# Reading a minibinder interface on ribosomal protein S16

The binder covers one face of a helix on 40S ribosomal protein S16 from Lotharella, together with the loop that follows it. Aliphatic and aromatic side chains form a greasy strip along that helix, with lysines around its edges. The binder is an 81-residue minibinder of three helices.

Target sequence: MNFQTHGREKNSHAISTCTKGRFSLKVNGFSVNQIKPNIIRDKILEPFYILGVDKKIPLKIKIYVKGGGQVSRIYAIRQALSKSLLYYFKKFSDLIYQFQIKYKFLKFDKNLLYNSHKFKEPKKFGGKGARARFQKSYR

Starting binder: SEEKEKIKEILFKIAEELLKIARKIQKEIKKKDGENKEALKKILKIVAKAILSILMILNEMLGFLDDFDDDMLEEIDEEDQ

Computed backbone of the complex, before any changes:
């Protein structure tokens, strides 16, 4: 079993690659336990605390993060991790538990799974700029 | 706004109660072999669809683009298995 999820905050992008195995969580090659200060480590681990799940989930999680500042990278990592947990339980749990996870994440912090509203969505969907005209031209 | 916050709070409460009901129904399905099992599965599907609808509304109110509804609908249909 191998899957990936993506987290984003501003210009920071995190990719979480998950495989079945004994639990481990690494960020840019370093174990999460090596992350200092503890406040940052705990922020990254919030998805585990919210769900109340044992960190012994049989999932090896490797997160690569790049771009943006320190704070935005932490939020990108947290989001990628939240999505990885949701995907894992989607495959290995029942539907009601999946709803419970989404409920808990939405109630705690909306940014765990989703970014804030983007101005891009209304503007890009309306087909503004050269891309929209170019697309129409070749239809 | 204050009205949006109040509606959001109500929807969270309803979702929480429906999740509790769904879990109780799942426990009852596990206890019974061949008795009322099909009726309980049908009720669970109805409750699951209600929970999904509320979560979708909450997702819109929080300003997210909804990107989890397609897969969730298909999994509700799989619960008959």
């Amino acid at each position: 079993m191998n899957f990936q999820t993506h987290g984003r905050e501003k210009n920071s992008h995190a990719i979480s690659t998950c495989t079945k195995g004994r639990f481990s969580l690494k960020v840019n090659g370093f174990s999460v336990n090596q992350i200092k200060p503890n406040i940052i480590r705990d922020k990254i681990l919030e998805p585990f605390y919210i769900l109340g799940v044992d960190k012994k989930i049989p999932l090896k999680i490797k997160i690569y993060v790049k771009g943006g500042g320190q704070v935005s990278r932490i939020y990108a990592i947290r989001q990628a991790l939240s999505k990885s947990l949701l995907y894992y339980f989607k495959k290995f749990s029942d539907l009601i538990y999946q709803f419970q996870i989404k409920y808990k994440f939405l109630k705690f912090d909306k940014n765990l799974l989703y970014n804030s509203h983007k101005f891009k969505e209304p503007k890009k969907f309306g087909g503004k700029g050269a891309r929209a005209r170019f697309q129409k031209s070749y239809r | 706004s204050e009205e949006k916050e109040k509606i959001k709070e109500i929807l969270f409460k309803i979702a929480e109660e429906l999740l509790k009901i769904a879990r109780k129904i799942q426990k009852e399905i596990k206890k019974k072999d061949g008795e009322n099992k099909e009726a309980l599965k049908k009720i669970l599907k109805i409750v699951a669809k209600a929970i999904l609808s509320i979560l979708m509304i909450l997702n819109e109110m929080l300003g997210f683009l909804d990107d989890f509804d397609d897969d969730m609908l298909e999994e509700i249909d799989e619960e008959d298995q």

Residues numbered above 81 belong to the target, and lower numbers are the binder's unless marked otherwise. At the start, binder helices 1 and 2 cover target Ile96, Phe99, Tyr103 and Leu106. The loop after helix 2 reaches Tyr114 and His117, and helix 3 rests on Leu95 and Phe99.

All structures and binding effects here are computed, not measured, and may be mistaken. Each variant is built on the template, the best design so far, and its changes are kept only if it brings a predicted gain.

## Variant 1

What follows from changing Asn59 to Ala, Leu65 to Glu and Glu75 to Asp?

Predicted affinity is about the same, so the starting design remains the template. Asn59 in helix 2 and Leu65 in the loop only graze the target, so there is probably little to lose. In helix 3, the shorter Asp75 leaves Leu95 and brushes Lys90 as the binder shifts.

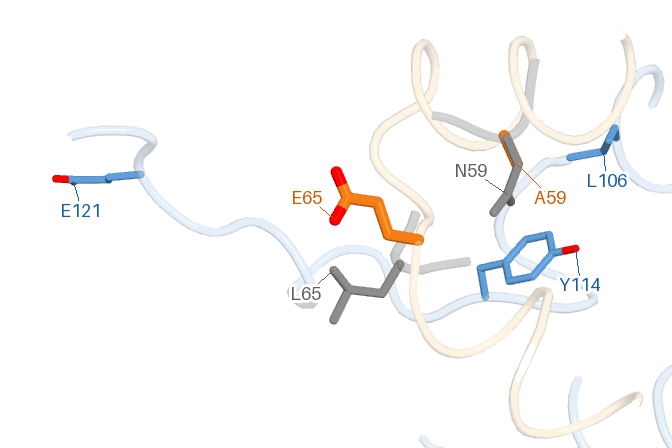
Leu65 to Glu and Asn59 to Ala, with old side chains gray, new ones orange, and target Leu106, Tyr114 and Glu121 blue. Dashes in these pictures mark polar contacts in a single prediction; the text counts only contacts that most of the models share.

## Variant 2

How does the binder fare with Gln26 to Asn in helix 1 and Leu55 to Met in helix 2?

The predicted loss is large. In the template, Gln26 hydrogen-bonds to Asp94 and touches Ile96, while Leu55 sits against Phe99, Lys102 and Tyr103. A shorter amide might fall short of Asp94, but the variant cannot be placed reliably on the target, so the cause is uncertain.

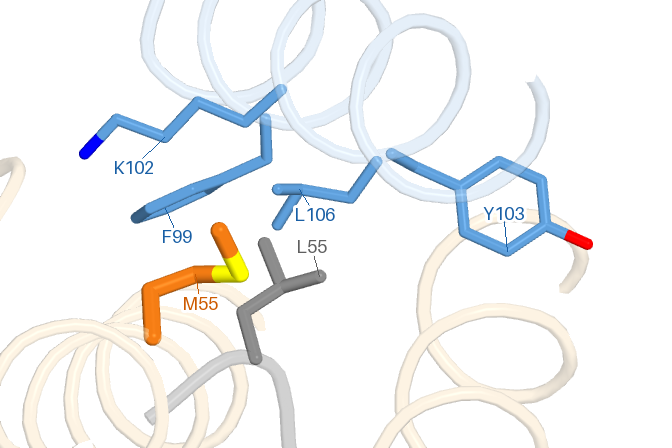
Leu55 to Met, with target Phe99, Lys102, Tyr103 and Leu106.

## Variant 3

What do Arg23 to Tyr, Phe64 to Leu and Glu75 to Asp do together?

They bring a predicted gain, and all three enter the template. In helix 1, Tyr23 trades arginine's salt bridge with Asp94 for packing and a hydrogen bond with Gln100, while still covering Ile96. A ring tipped with a hydroxyl plausibly suits this partly greasy, partly polar spot. In the shifted pose, Leu64 touches the target more lightly than phenylalanine and Asp75 has no lasting partner. No single change can be credited.

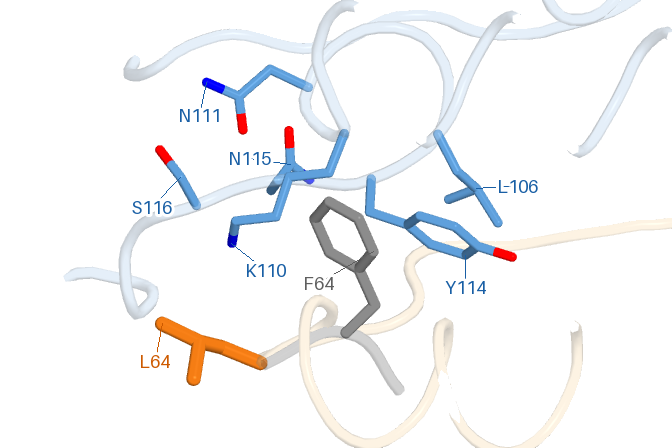
Phe64 to Leu, with target Leu106, Lys110, Tyr114, Asn115 and Ser116.

## Variant 4

Within helix 2, what is the effect of Ala48 to Leu with Leu52 to Ala?

Predicted affinity is higher, and this variant becomes the template. Ala48 hardly reaches Leu95, Ile96 and Phe99, whereas leucine presses against all three, and Ala52 still meets Phe99. Moving the bulk one turn along the helix may improve the fit to the greasy strip. The binder resettles, bringing Met72 onto Phe99 and Lys102 and Leu58 onto Leu106, while Leu55 leaves Phe99.

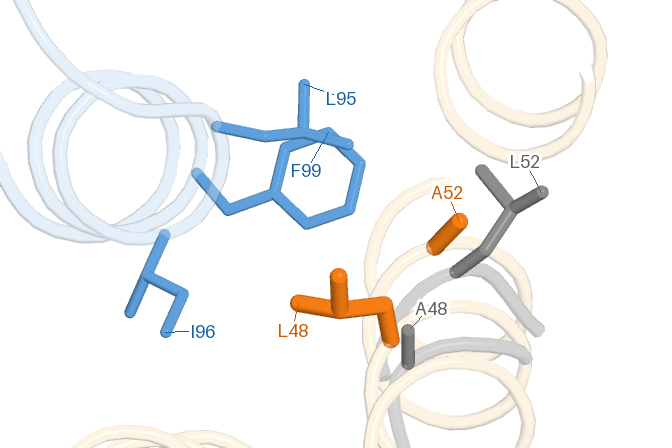
Ala48 to Leu and Leu52 to Ala, with target Leu95, Ile96 and Phe99 and the old binder overlaid on the new pose.

## Variant 5

What happens when the loop takes Leu64 to Glu and Leu65 to Glu?

The result is a predicted gain, and both changes are carried forward. Leu64, which in this template lies against Lys110, Tyr114 and Ser116, gives way to a glutamate with only glancing contacts. The backbone hydrogen bond at position 65 moves from Asn115 to His117. Nearby, Asn59 gains a backbone hydrogen bond with Lys110, Asp66 meets Ser116, and Asp67 bonds to the backbone of Asn115. A more acidic loop may sit better beside this basic, polar region.

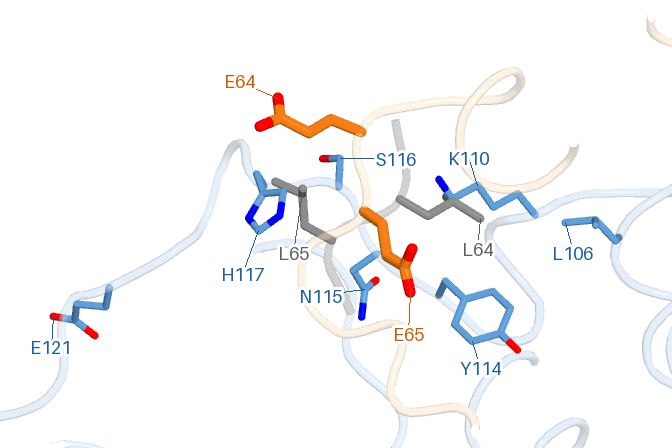
Leu64 to Glu and Leu65 to Glu, with target Lys110, Tyr114, Asn115, Ser116 and His117.

## Variant 6

Where do Asn59 to Ala, Asp67 to Pro and Ile76 to Val take the design?

Predicted affinity is far lower, so the template stands. Ala59 exchanges Leu106 and Lys110 for Tyr114, and proline cannot supply aspartate's hydrogen bond to Asn115. In helix 3, Val76 leaves Leu95 and Phe99 for target Gln4, and Met72 also slips off Phe99, suggesting that this helix is displaced.

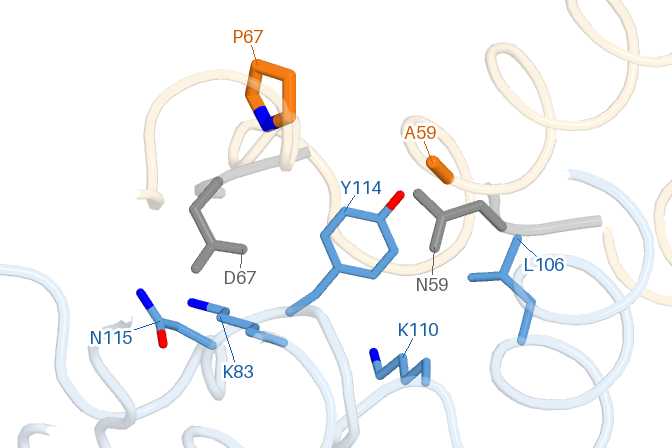
Asn59 to Ala and Asp67 to Pro, with target Lys83, Leu106, Lys110, Tyr114 and Asn115.

## Variant 7

What comes of Leu55 to Phe, Asp67 to Pro and Met72 to Leu?

A large predicted loss follows. Phe55 adds Phe99, Lys102 and Leu106 to leucine's contact with Tyr103, but Pro67 and Leu72 both disengage. The binder shifts, and Tyr23 loses its hydrogen bond to Gln100. Wider contact at one position need not improve the whole interface.

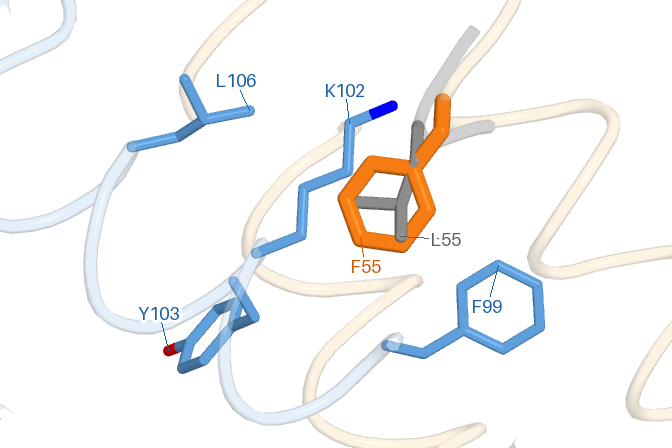
Leu55 to Phe, with target Phe99, Lys102, Tyr103 and Leu106 and the old binder overlaid on the new pose.

## Variant 8

How does the design respond to Asp67 to Pro, Asp70 to Pro and Ile76 to Val?

Its predicted affinity is much lower. In the template's loop, Asp70 forms a salt bridge with Lys102 and a hydrogen bond with Tyr114. Neither proline holds the target, and Val76 loses Leu95 and Phe99. The prolines remove charge and restrict the backbone, and either effect could matter.

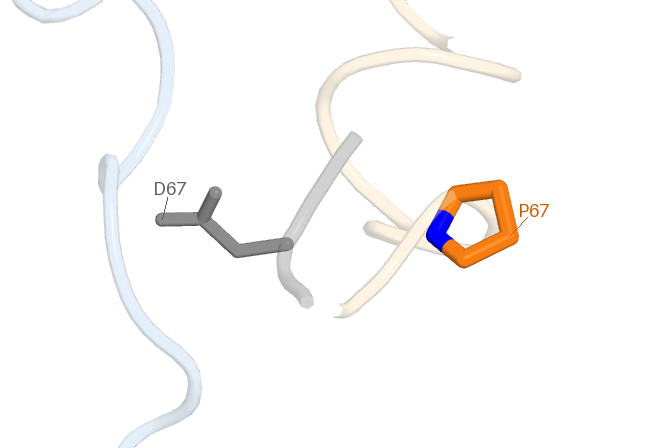
Asp67 to Pro, with the old binder overlaid on the new pose and no target residue near enough to draw.

## Variant 9

What is the outcome of Asp33 to Glu, Asn59 to Ala and Asp71 to Glu?

It is a predicted loss. Loop position 33 has no stable contact either way. Ala59 again gives up Leu106 and Lys110, and Glu71 loses the salt bridge to Lys90 despite keeping the charge, so side-chain length may matter there.

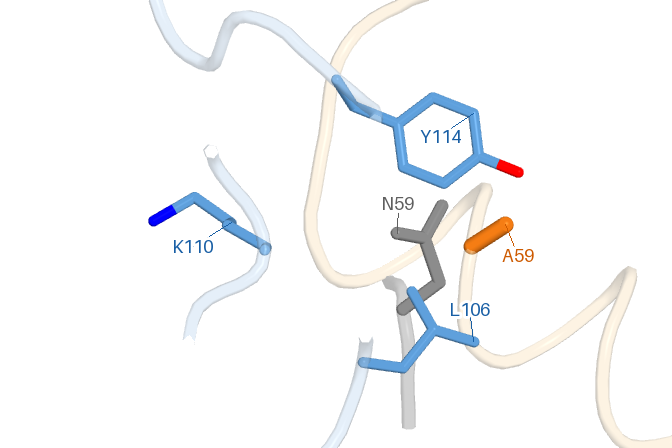
Asn59 to Ala, with target Leu106, Lys110 and Tyr114.

## Variant 10

What if Phe68 to Asp in the loop accompanies Met72 to Leu in helix 3?

Predicted affinity drops sharply. Phe68 rests on Tyr114 and Met72 on Phe99 and Lys102, and neither replacement keeps those contacts. Asp66 and Asp67 also let go of Asn115. Extra negative charge apparently cannot make up for the lost packing.

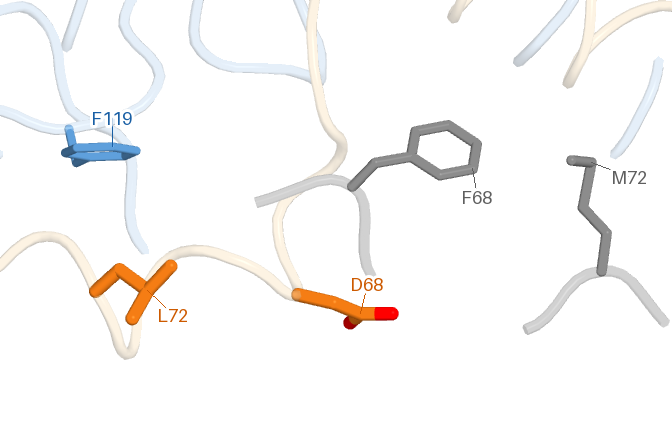
Met72 to Leu and Phe68 to Asp, with target Phe119 and the old binder overlaid on the new pose.

## Variant 11

How do Asp67 to Pro and Met72 to Leu fare as a pair?

They lower predicted affinity. Leu72 keeps Phe99 but not Lys102, and Pro67 loses the bond to Asn115. Variant 7 differs only by adding Phe55 and loses more, which suggests that the ring is a burden in that setting.

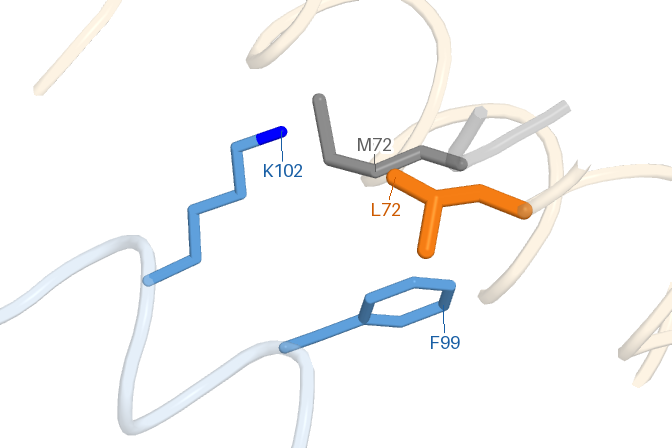
Met72 to Leu, with target Phe99 and Lys102.

## Variant 12

What results from Lys42 to Arg in helix 2 with Met72 to Leu?

This variant shows a predicted loss. Neither residue at 42 engages the target, so suspicion falls on Leu72, which loses Phe99 and Lys102. Methionine's flexible, unbranched chain may fit there better than branched leucine.

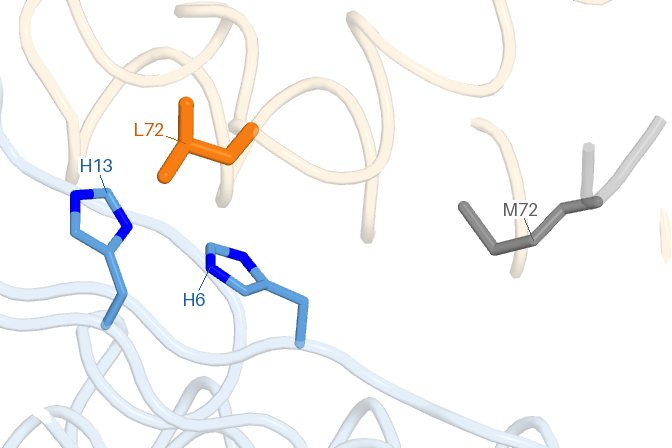
Met72 to Leu, with target His6 and His13 and the old binder overlaid on the new pose.

## Variant 13

How do Phe12 to Tyr, Asp71 to Ser and Ile76 to Glu affect the design?

Together they cause a large predicted loss. In helix 1, Tyr12 keeps Tyr103 and Lys107 but loses Leu106, while neutral Ser71 cannot form the salt bridge to Lys90. Glu76 leaves Leu95 and Phe99, a nonpolar patch that is probably a poor home for a charge.

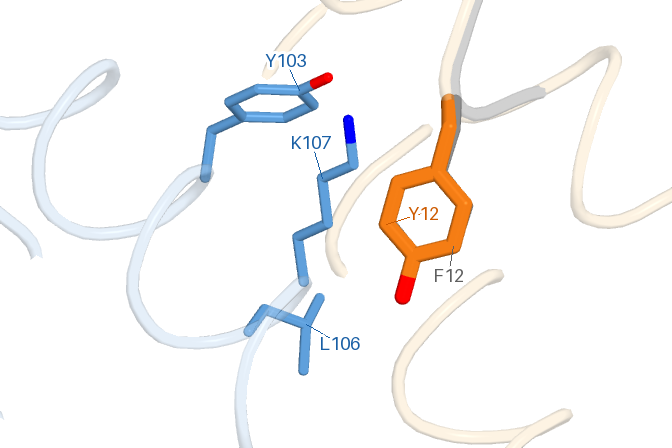
Phe12 to Tyr, with target Tyr103, Leu106 and Lys107 and the old binder overlaid on the new pose.

## Variant 14

What does pairing Leu55 to Phe with Met72 to Leu do?

Predicted affinity ends up far lower. Phe55 again spreads from Phe99 to Leu106, while Leu72 disengages and Ala15 comes off Tyr103. The bulky ring may wedge the binder out of its earlier position.

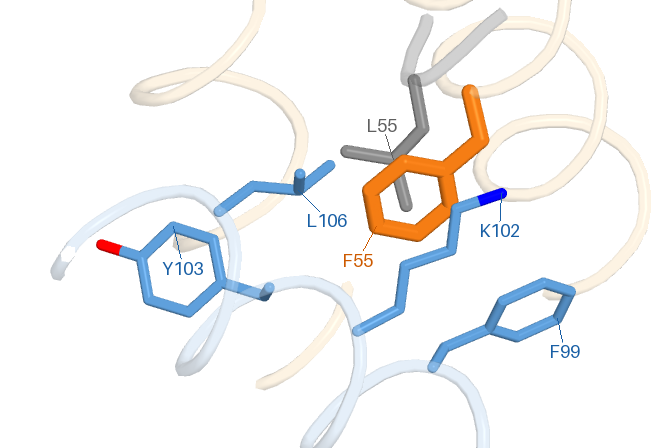
Leu55 to Phe, with target Phe99, Lys102, Tyr103 and Leu106 and the old binder overlaid on the new pose.

## Variant 15

Within helix 3, what follows from Met72 to Phe and Ile76 to Val?

The predicted loss is steep. Both replacements are hydrophobic, yet neither keeps a hold on the patch formed by Leu95, Phe99 and Lys102, and the binder's loop loses contacts too. Shape seems to count here as well as greasiness.

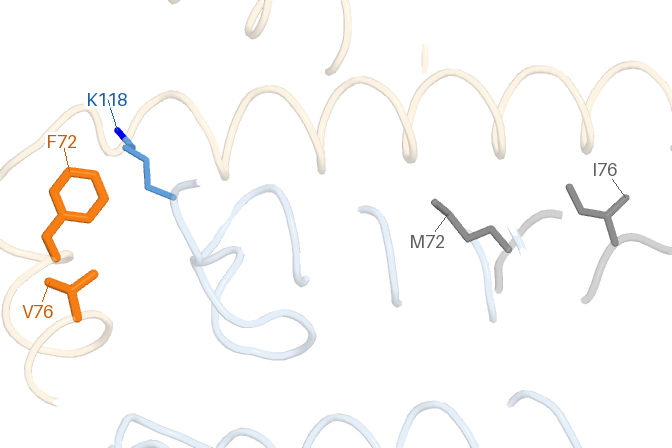
Met72 to Phe and Ile76 to Val, with target Lys118 and the old binder overlaid on the new pose.

## Variant 16

What happens when helix 2 takes Leu55 to Phe and Leu62 to Asp?

Predicted affinity is lower. Phe55 adds Lys102 and Leu106, but Asp62 only skims Lys110, where leucine lies against both that lysine and Leu106. A nearby lysine does not guarantee a salt bridge, and its hydrocarbon stem may favor a nonpolar partner.

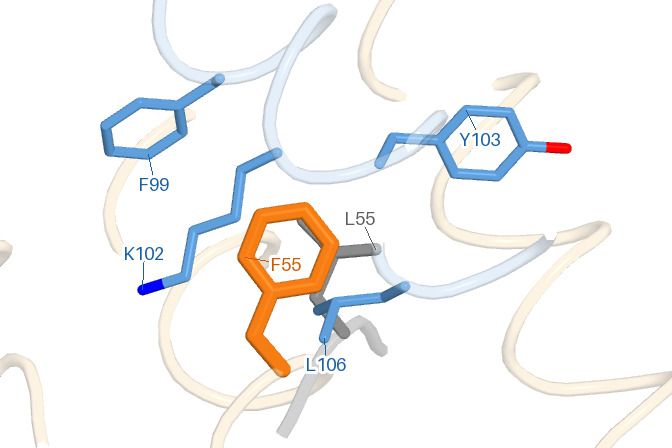
Leu55 to Phe, with target Phe99, Lys102, Tyr103 and Leu106.

## Variant 17

How does a variant with Asp67 to Pro and Ile76 to Val compare with the template?

It suffers a large predicted loss. Pro67 loses Asn115, Val76 loses Leu95 and Phe99, and Phe68 comes off Tyr114. These two changes suffice without the second proline of variant 8, though neither is tested alone.

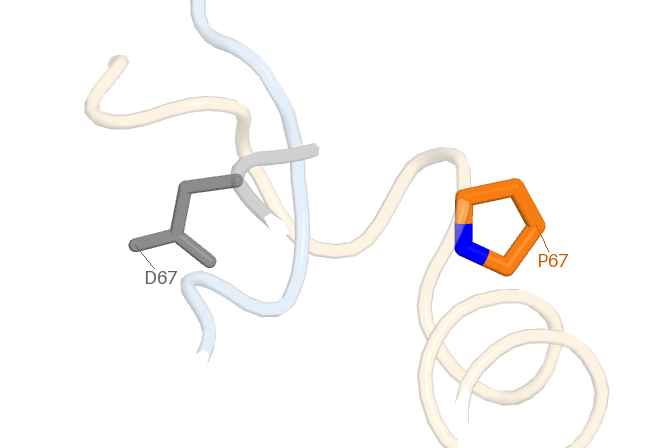
Asp67 to Pro, with the old binder overlaid on the new pose and no target residue near enough to draw.

## Variant 18

What is the effect of Leu58 to Tyr, Glu65 to Pro and Asp70 to Ser?

Predicted affinity is much lower, and the template is unchanged. In helix 2, Tyr58 meets Leu106 more fully than leucine does. However, Pro65 loses the backbone hydrogen bond with His117, and Ser70 loses Lys102 and Tyr114. These losses probably outweigh the added packing.

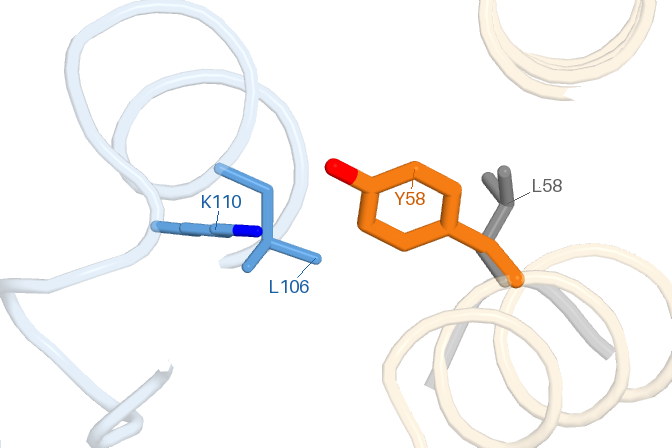
Leu58 to Tyr, with target Leu106 and Lys110 and the old binder overlaid on the new pose.

## What this target wants from a binder

The best design is variant 5, with far higher predicted affinity than the start. It carries Arg23 to Tyr, Ala48 to Leu, Leu52 to Ala, Phe64 to Glu (by way of Leu), Leu65 to Glu and Glu75 to Asp.

Final binder: SEEKEKIKEILFKIAEELLKIAYKIQKEIKKKDGENKEALKKILKIVLKAIASILMILNEMLGEEDDFDDDMLEDIDEEDQ

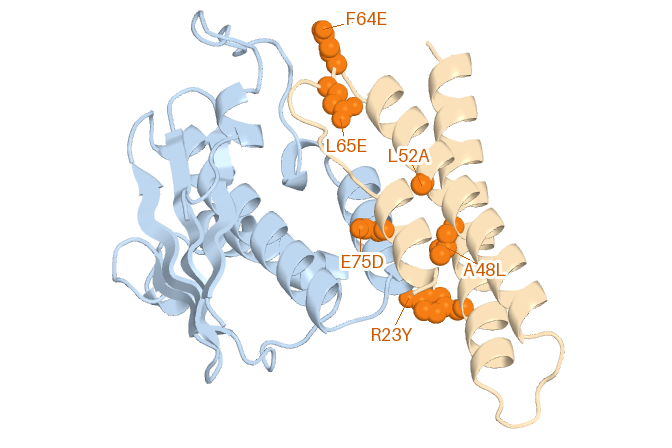
The whole final complex, with the target pale blue, the binder pale orange and side chains that differ from the start as orange spheres.

The predictions favor closely fitted nonpolar side chains along the target helix. Binder Phe12, Ala15, Leu19 and Leu55 surround Tyr103, and Leu62 covers Leu106. Leu48, Ile51, Met72 and Ile76 gather on Phe99, with a small residue at 52. At one end, Tyr23 and Gln26 combine packing on Ile96 with hydrogen bonds.

Around that core, they favor acidic and polar partners. Binder Asp66 pairs with target Arg8, Asp70 with Lys102, and Asp71 and Asp75 with Lys90. Asn59, Glu65 and Asp67 add hydrogen bonds involving the backbone, and Phe68 supplies a ring against Tyr114.

They disfavor prolines in the acidic loop, phenylalanine at 55, acids in place of the packing residues at 62, 68 and 76, and even the hydrophobic substitutes tried for Met72 and Ile76. Every variant combines changes, so these preferences for individual positions remain inferences.